Designing a minibinder against a Rathayibacter protein

The surface this binder covers lies near the target's N terminus, where helices present leucines and aromatic rings beside a polar patch of serines and an aspartate. The target is an unannotated protein from an unclassified Rathayibacter, possibly just one domain of it. Nothing here has been made or tested: all structures and outcomes are computed.

Target sequence: MGNVLGDLTLDLGWTPFLVESDVLSGWPELVGPDIAERTTAEGIADGTLTVLCESTAWATQLRMLGPEILTRLRAAFPEADITALKFRGPDQPSWKHGIRSVPGRGPRDTFG

Starting binder, 66 residues in three helices: SFNYPFKSTREILEFIEYRIKENGIESYDGIEELIRSFIEKAEEAGDKLQARRFRLIYEFLREKRQ

Backbone model:
């Protein structure tokens, strides 16, 4: 019975995780305590780091700082190949929020 | 008390591997319990950075088990 984690640092499947994990956990130091308290770096997909903001107002404000933050990210984590930032507000219910339980209602309805 | 100045996720993985060997842990459930104990220790010490790193490893391992 082997030690499953004993071999994991050499597993190529872990290398992308290690890079992403260091970016996500390093976000607070990069942006400072005021921004860090109101955000959570969630993940990287297709070169885009997604950051959850505690409010839509914060997401709007942080988008104005996006180019500067992206420059800092690329300098601190060049191996992560980050090319874009996405700031999103709190999760909203799907398009079905409230009474919208019937598919196809609304001007541009899609599921989901 | 918790005072581990890890500089990367890789250092935490190496630390976890050492503790698994030291304690003779041989099951996934044992590994998860070990990691949860360090999450709790880091949170109690106010070390948000290391707590996040342990949590990211914990969630990654749970994802791999499925």
């Amino acid at each position: 019975m082997g030690n499953v984690l004993g071999d994991l640092t050499l597993d190529l499947g872990w290398t992308p995780f290690l890079v992403e994990s260091d970016v996500l956990s390093g976000w607070p130091e990069l942006v400072g305590p005021d921004i860090a308290e109101r955000t959570t770096a969630e993940g990287i997909a297709d070169g885009t780091l997604t950051v959850l903001c505690e409010s839509t107002a914060w997401a709007t404000q942080l988008r104005m700082l996006g180019p500067e933050i992206l420059t800092r990210l690329r300098a601190a984590f060049p191996e992560a190949d980050i090319t874009a930032l996405k700031f999103r507000g709190p999760d909203q219910p799907s398009w079905k929020h409230g009474i919208r339980s019937v598919p196809g209602r609304g001007p541009r309805d899609t599921f989901g | 008390s918790f005072n581990y100045p890890f500089k990367s996720t890789r250092e935490i993985l190496e630390f976890i591997e050492y503790r698994i060997k030291e304690n003779g842990i041989e099951s996934y459930d044992g590994i998860e319990e070990l990691i949860r104990s360090f999450i709790e220790k880091a949170e109690e010490a106010g070390d948000k950075l290391q707590a996040r790193r342990f949590r990211l490893i914990y969630e990654f391992l749970r994802e791999k088990r499925q």

Each trial mutates the baseline, the highest-ranking design so far, and is compared with it.

What happens with L13A+L49I? The design ranks lower, and no reliable complex is predicted. In the baseline, binder Leu13 in helix 1 rests on target Trp14 and Leu18, and binder Leu49 in helix 3 meets target Ser25. Alanine removes hydrophobic bulk and isoleucine moves a branch toward the backbone, so either could disturb the fit.

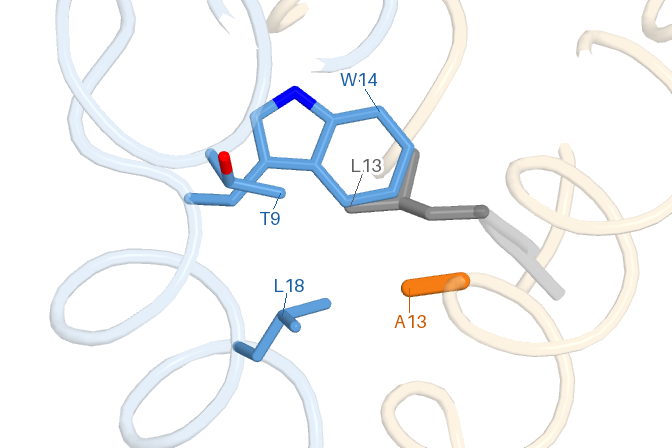
L13A near target Thr9, Trp14 and Leu18, with the old side chain gray, the new one orange and target residues blue. In every panel, a dashed line is a polar contact in that particular model; the discussion ignores those that don't recur across predictions.

How does E17M+Y28W+E33R fare? It ranks far higher and becomes the baseline. Binder Met17 in helix 1 keeps the glutamate's contact with target Leu5, Trp28 in helix 2 keeps the tyrosine's contact with target Val4, and both now reach target Leu8. Binder Ile31 also gains target Leu8, while binder Phe60 and Lys64 gain target Leu12. Position 33 makes no lasting contact before or after. Fuller hydrophobic coverage is a likely explanation, though no mutation can be credited alone.

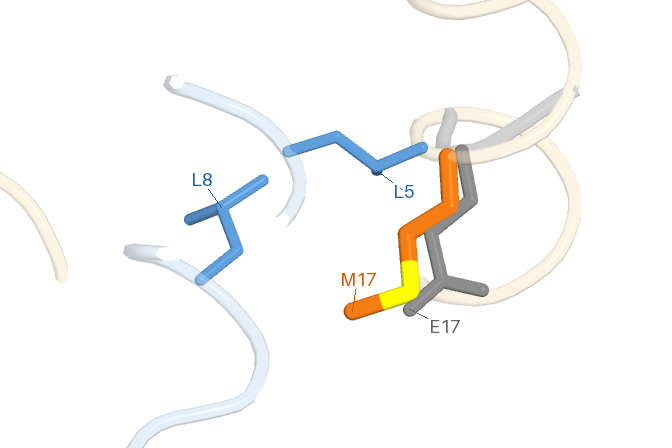
E17M with target Leu5 and Leu8, the old binder overlaid on the new pose.

What does S8D+R36I do? This pair ranks higher and is carried forward. The contacts do not explain why: loop residue Asp8 puts a negative charge near target Asp22, which serine only grazed, and Ile36 in helix 2 gives up the arginine's contact with target Phe111.

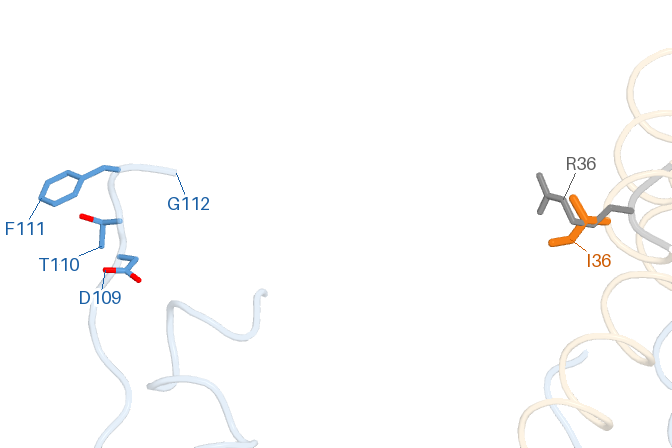
R36I near target Asp109, Thr110, Phe111 and Gly112.

Does K21E change the ranking? It ranks about level, so the baseline stays. Lysine and glutamate at this helix 1 position both lie against target Leu5, presumably through their carbon stems, with the sign of the charge mattering little.

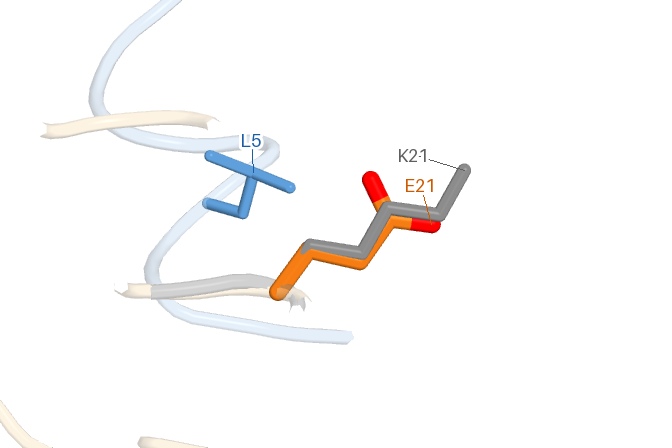
K21E beside target Leu5, the old binder overlaid on the new pose.

What is the effect of L56A? The rank falls far lower. From helix 3, binder Leu56 spans target Phe17, Ser21 and Leu24, whereas alanine reaches only Phe17. Binder Arg52 also loses its contact with target Ser25 and its hydrogen bond to the backbone of target Ala41. Leucine appears to fill a space that helps seat this helix.

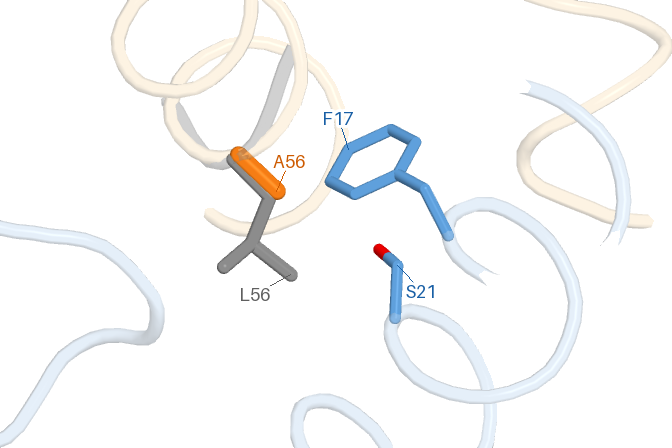
L56A with target Phe17 and Ser21, the old binder overlaid on the new pose.

Where does L49E+F60H+K64N, all in helix 3, place? Far lower than the baseline. Binder Glu49 only brushes target Ser25. His60 stays on target Trp14 and Phe17 but trades phenylalanine's packing against target Leu12 for a backbone hydrogen bond. Asn64 loses lysine's bond to that backbone and most of its contact. Packing also thins at binder Ile31, Arg52 and Leu56, suggesting that these short polar side chains together cover the surface poorly.

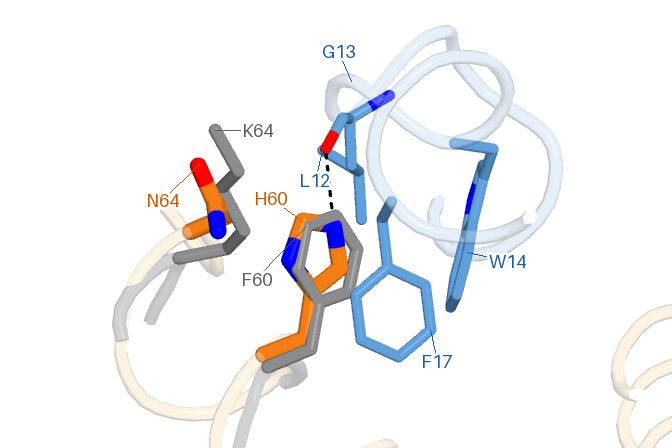
F60H and K64N with target Leu12, Gly13, Trp14 and Phe17.

What comes of D8A+M17H+R53K? The variant ranks far lower, with no dependable pose. It removes the charge near target Asp22, replaces the methionine lying on target Leu5, and changes a helix 3 arginine that only skims target Ser25. Polar histidine may suit the leucine poorly, but its share is unresolved.

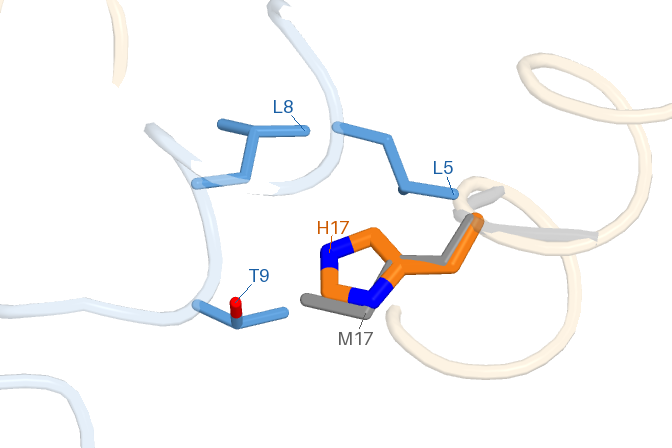
M17H with target Leu5, Leu8 and Thr9, the variant overlaid on the earlier pose.

And L56Y+F60S? This too ranks far lower, and its placement is uncertain. Tyrosine brings a larger ring to the leucine's site by target Phe17, Ser21 and Leu24, while serine removes the ring that covered target Leu12, Trp14 and Phe17. Crowding at one site, a gap at the other, or both could be responsible.

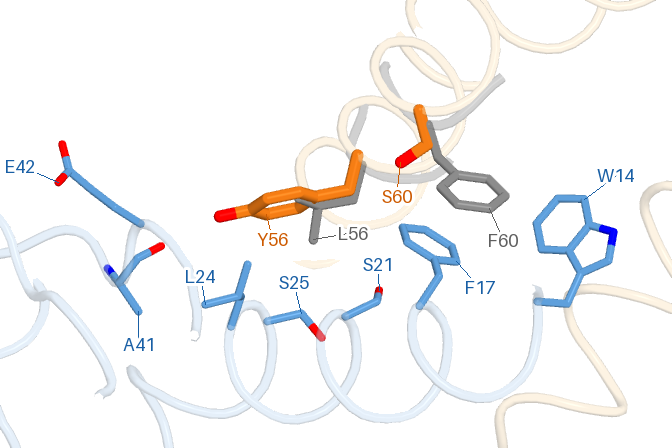
L56Y and F60S with target Trp14, Phe17, Ser21 and Leu24 among others, the variant overlaid on the earlier pose.

How does E26Q+R52K+K64N compare? It lands far lower. Binder loop position 26 hardly meets target Val4 either way. Lys52 keeps target Ser25 but lacks arginine's hydrogen bond to the Ala41 backbone, Asn64 lets go of target Leu12, and binder Lys21 leaves target Leu5. Losing backbone bonds at both ends of helix 3 plausibly loosens it.

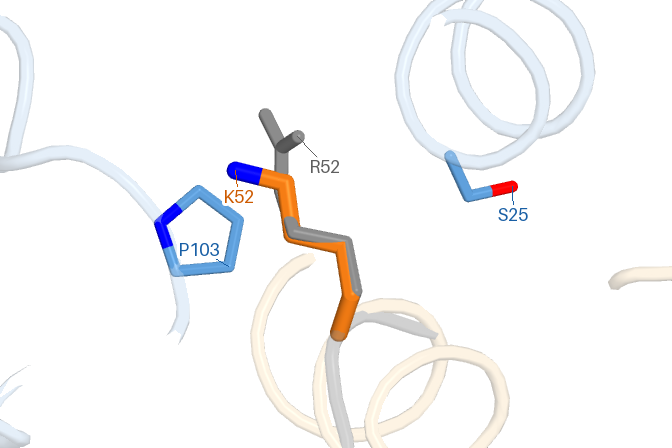
R52K with target Ser25 and Pro103, the old binder overlaid on the new pose.

What follows from K21E+W28L+K64I? The design ranks lower, and the binder shifts. Its Glu21 leaves target Leu5, Leu28 loses tryptophan's reach to target Leu8 and only grazes Val4, and Ile64 gives up target Leu12, merely brushing Trp14. Binder Leu13 gains target Leu18, but Ile31, Phe60 and Leu61 shed contacts with target Leu8 or Leu12. Since K21E alone is neutral, the other mutations are likelier causes.

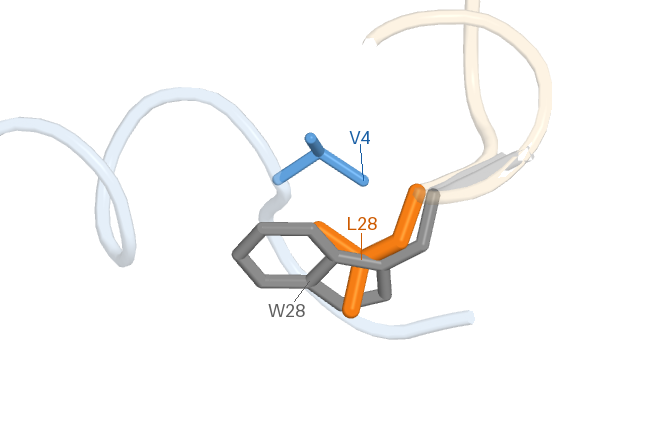
W28L beside target Val4, the old binder overlaid on the new pose.

What does Q50N bring? It ranks higher and joins the baseline. Neither glutamine nor the shorter asparagine at this helix 3 position touches the target consistently, so the contacts leave the gain unexplained.

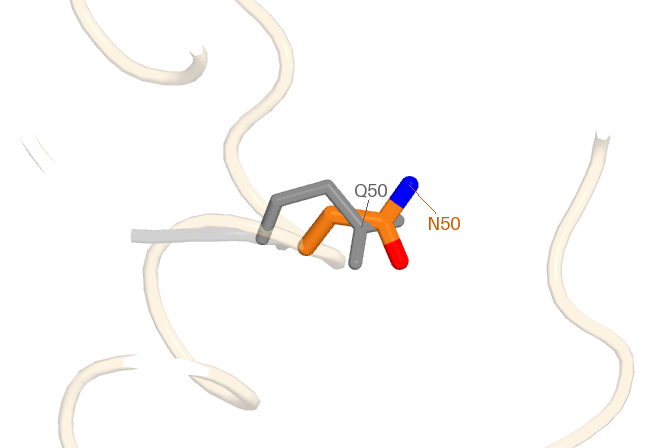
Q50N, with no target residue close enough to be drawn.

How does R10I turn out? Far lower in rank, without a trustworthy pose. Binder Arg10 in helix 1 lies against target Leu18. Isoleucine might seem a natural partner for leucine, but it may lack the reach of arginine's flexible stem or the benefit of its charge.

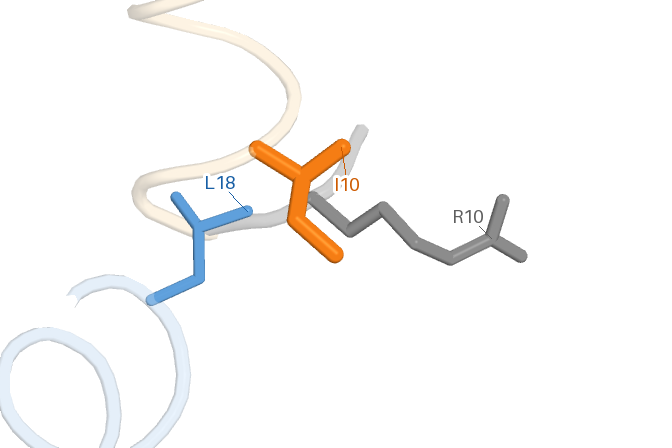
R10I beside target Leu18.

What about I25F, in a binder loop? The result ranks lower. Isoleucine lightly touches target Val4, whereas phenylalanine finds no steady partner, and binder Ile20 loses target Leu5. The ring may disturb the packing around it.

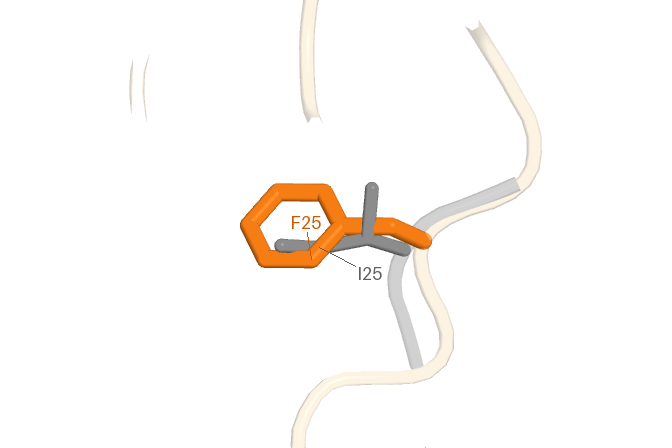
I25F, the old binder overlaid on the new pose, with no target residue close enough to be drawn.

Where does E26K+R53Q+L56I rank? Far lower, and the model cannot place it with confidence. Binder Glu26 and Arg53 only skim target Val4 and Ser25, while Leu56 is well engaged with target Phe17, Ser21 and Leu24. Isoleucine's different shape is therefore a suspect, although the charge changes could also matter.

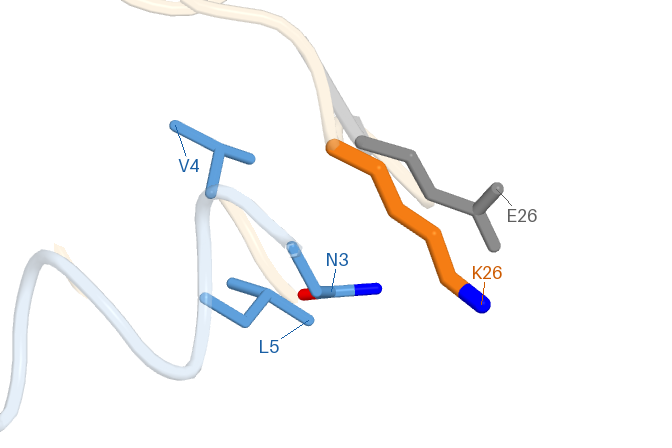
E26K near target Asn3, Val4 and Leu5, the variant overlaid on the earlier pose.

What happens under T9I+R52M+K64R? The combination ranks far lower. In helix 1, binder Ile9 adds packing on target Phe17 and Asp22 but loses threonine's side-chain hydrogen bonds to Ser21 and Asp22. Met52 adds target Leu24 but drops the Ala41 bond. Arg64 keeps the bond to target Leu12 without the packing, and binder Ile20 leaves target Leu5. The new nonpolar contacts apparently cannot repay these losses.

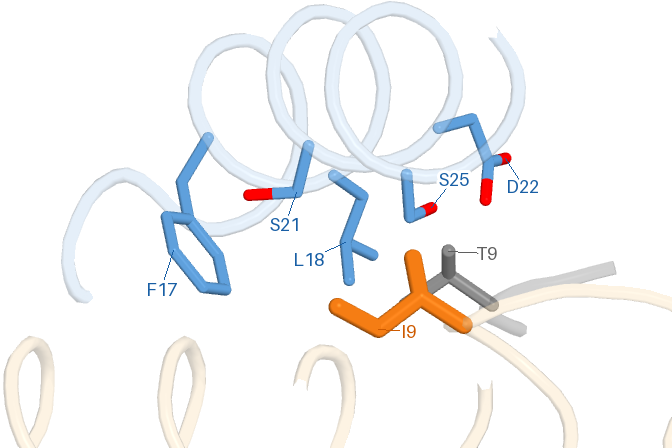
T9I with target Phe17, Leu18, Ser21, Asp22 and Ser25.

What does T9V do alone? It ranks lower. Valine is nearly threonine's shape, and it keeps the packing on target Leu18 and Ser21 and the backbone hydrogen bond to Asp22. It has no hydroxyl to bond with Ser21 and Asp22, which points to that group as the useful feature.

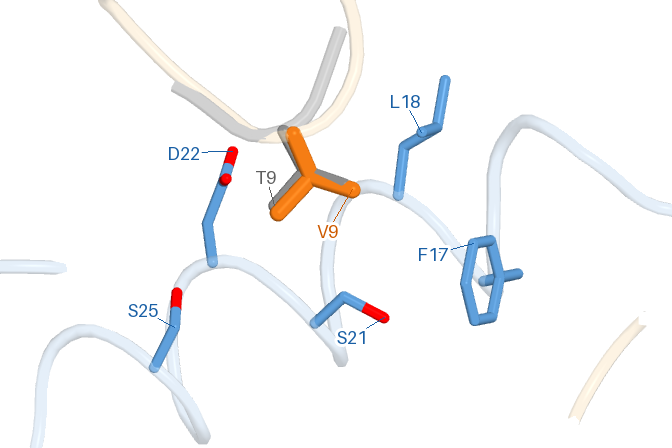
T9V with target Phe17, Leu18, Ser21, Asp22 and Ser25.

How does I12E+L56Y+K64Q perform? It comes out far lower, in a shifted pose. Binder position 12 in helix 1 has no steady target contact either way, though a charge there could upset the fold. Tyr56 exchanges target Ser21 for Ser25, and Gln64 releases target Leu12. Binder Arg52 leaves target Ala41 for the Ser25 backbone, Pro28 and a salt bridge with Glu29, which evidently do not compensate.

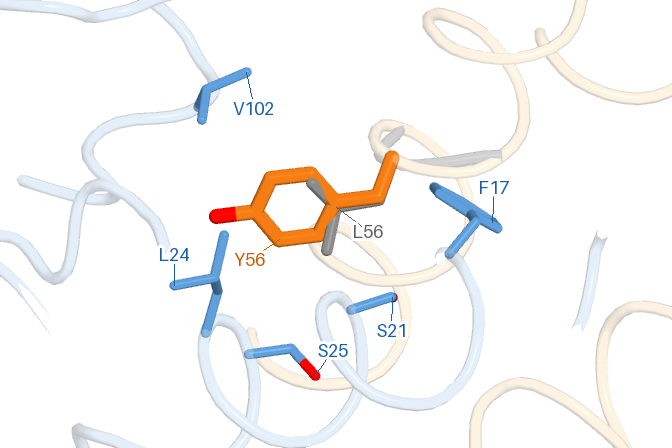
L56Y with target Phe17, Ser21, Leu24, Ser25 and Val102, the old binder overlaid on the new pose.

What is the outcome of L13I? The design ranks lower. Isoleucine meets target Trp14 as leucine does, but the pose moves: binder Trp28 and Leu61 lose target Leu8, and Phe60 loses target Leu12. Branching close to the backbone may change how the helices sit together.

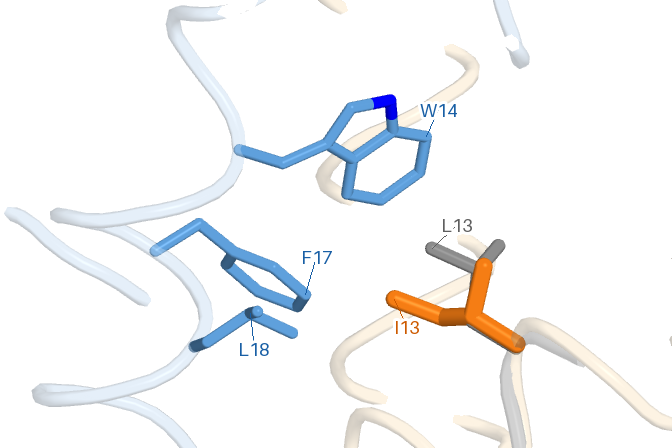
L13I with target Trp14, Phe17 and Leu18, the old binder overlaid on the new pose.

The best design overall carries S8D+E17M+Y28W+E33R+R36I+Q50N. It ranks far higher than the start, and its interface is predicted with confidence.

Final sequence: SFNYPFKDTREILEFIMYRIKENGIESWDGIERLIISFIEKAEEAGDKLNARRFRLIYEFLREKRQ

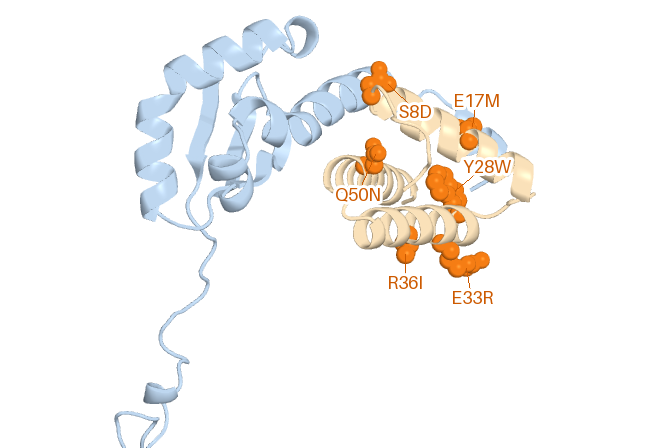
The final complex, with the target pale blue, the binder pale orange and side chains that differ from the start as orange spheres.

The predictions favor a closely fitted hydrophobic face on this target. Leucine is preferred at binder position 56, against target Phe17, Ser21 and Leu24, and at position 13, against target Trp14. Binder Phe60, Ile57 and Leu61 cover the target's aromatic rings, while Trp28, Ile31 and Ile20 cover its Val4, Leu5 and Leu8. Met17 arrives with Trp28 in the largest gain, though it has no steady contact in the final model.

Around that face, the predictions favor the hydroxyl of binder Thr9 for target Ser21 and Asp22, and the long Arg10 for target Leu18. Binder Arg52 and Lys64 bond to the target backbone at Ala41 and Leu12 and look worth keeping, although they are only ever changed alongside other residues. Binder position 21 accepts either charge. The changes to avoid are shrinking Leu56, putting isoleucine at 10 or 13, removing the hydroxyl at 9 and adding a ring at 25. On the weaker evidence of combined mutations, so are reshaping position 56 and making position 60 polar.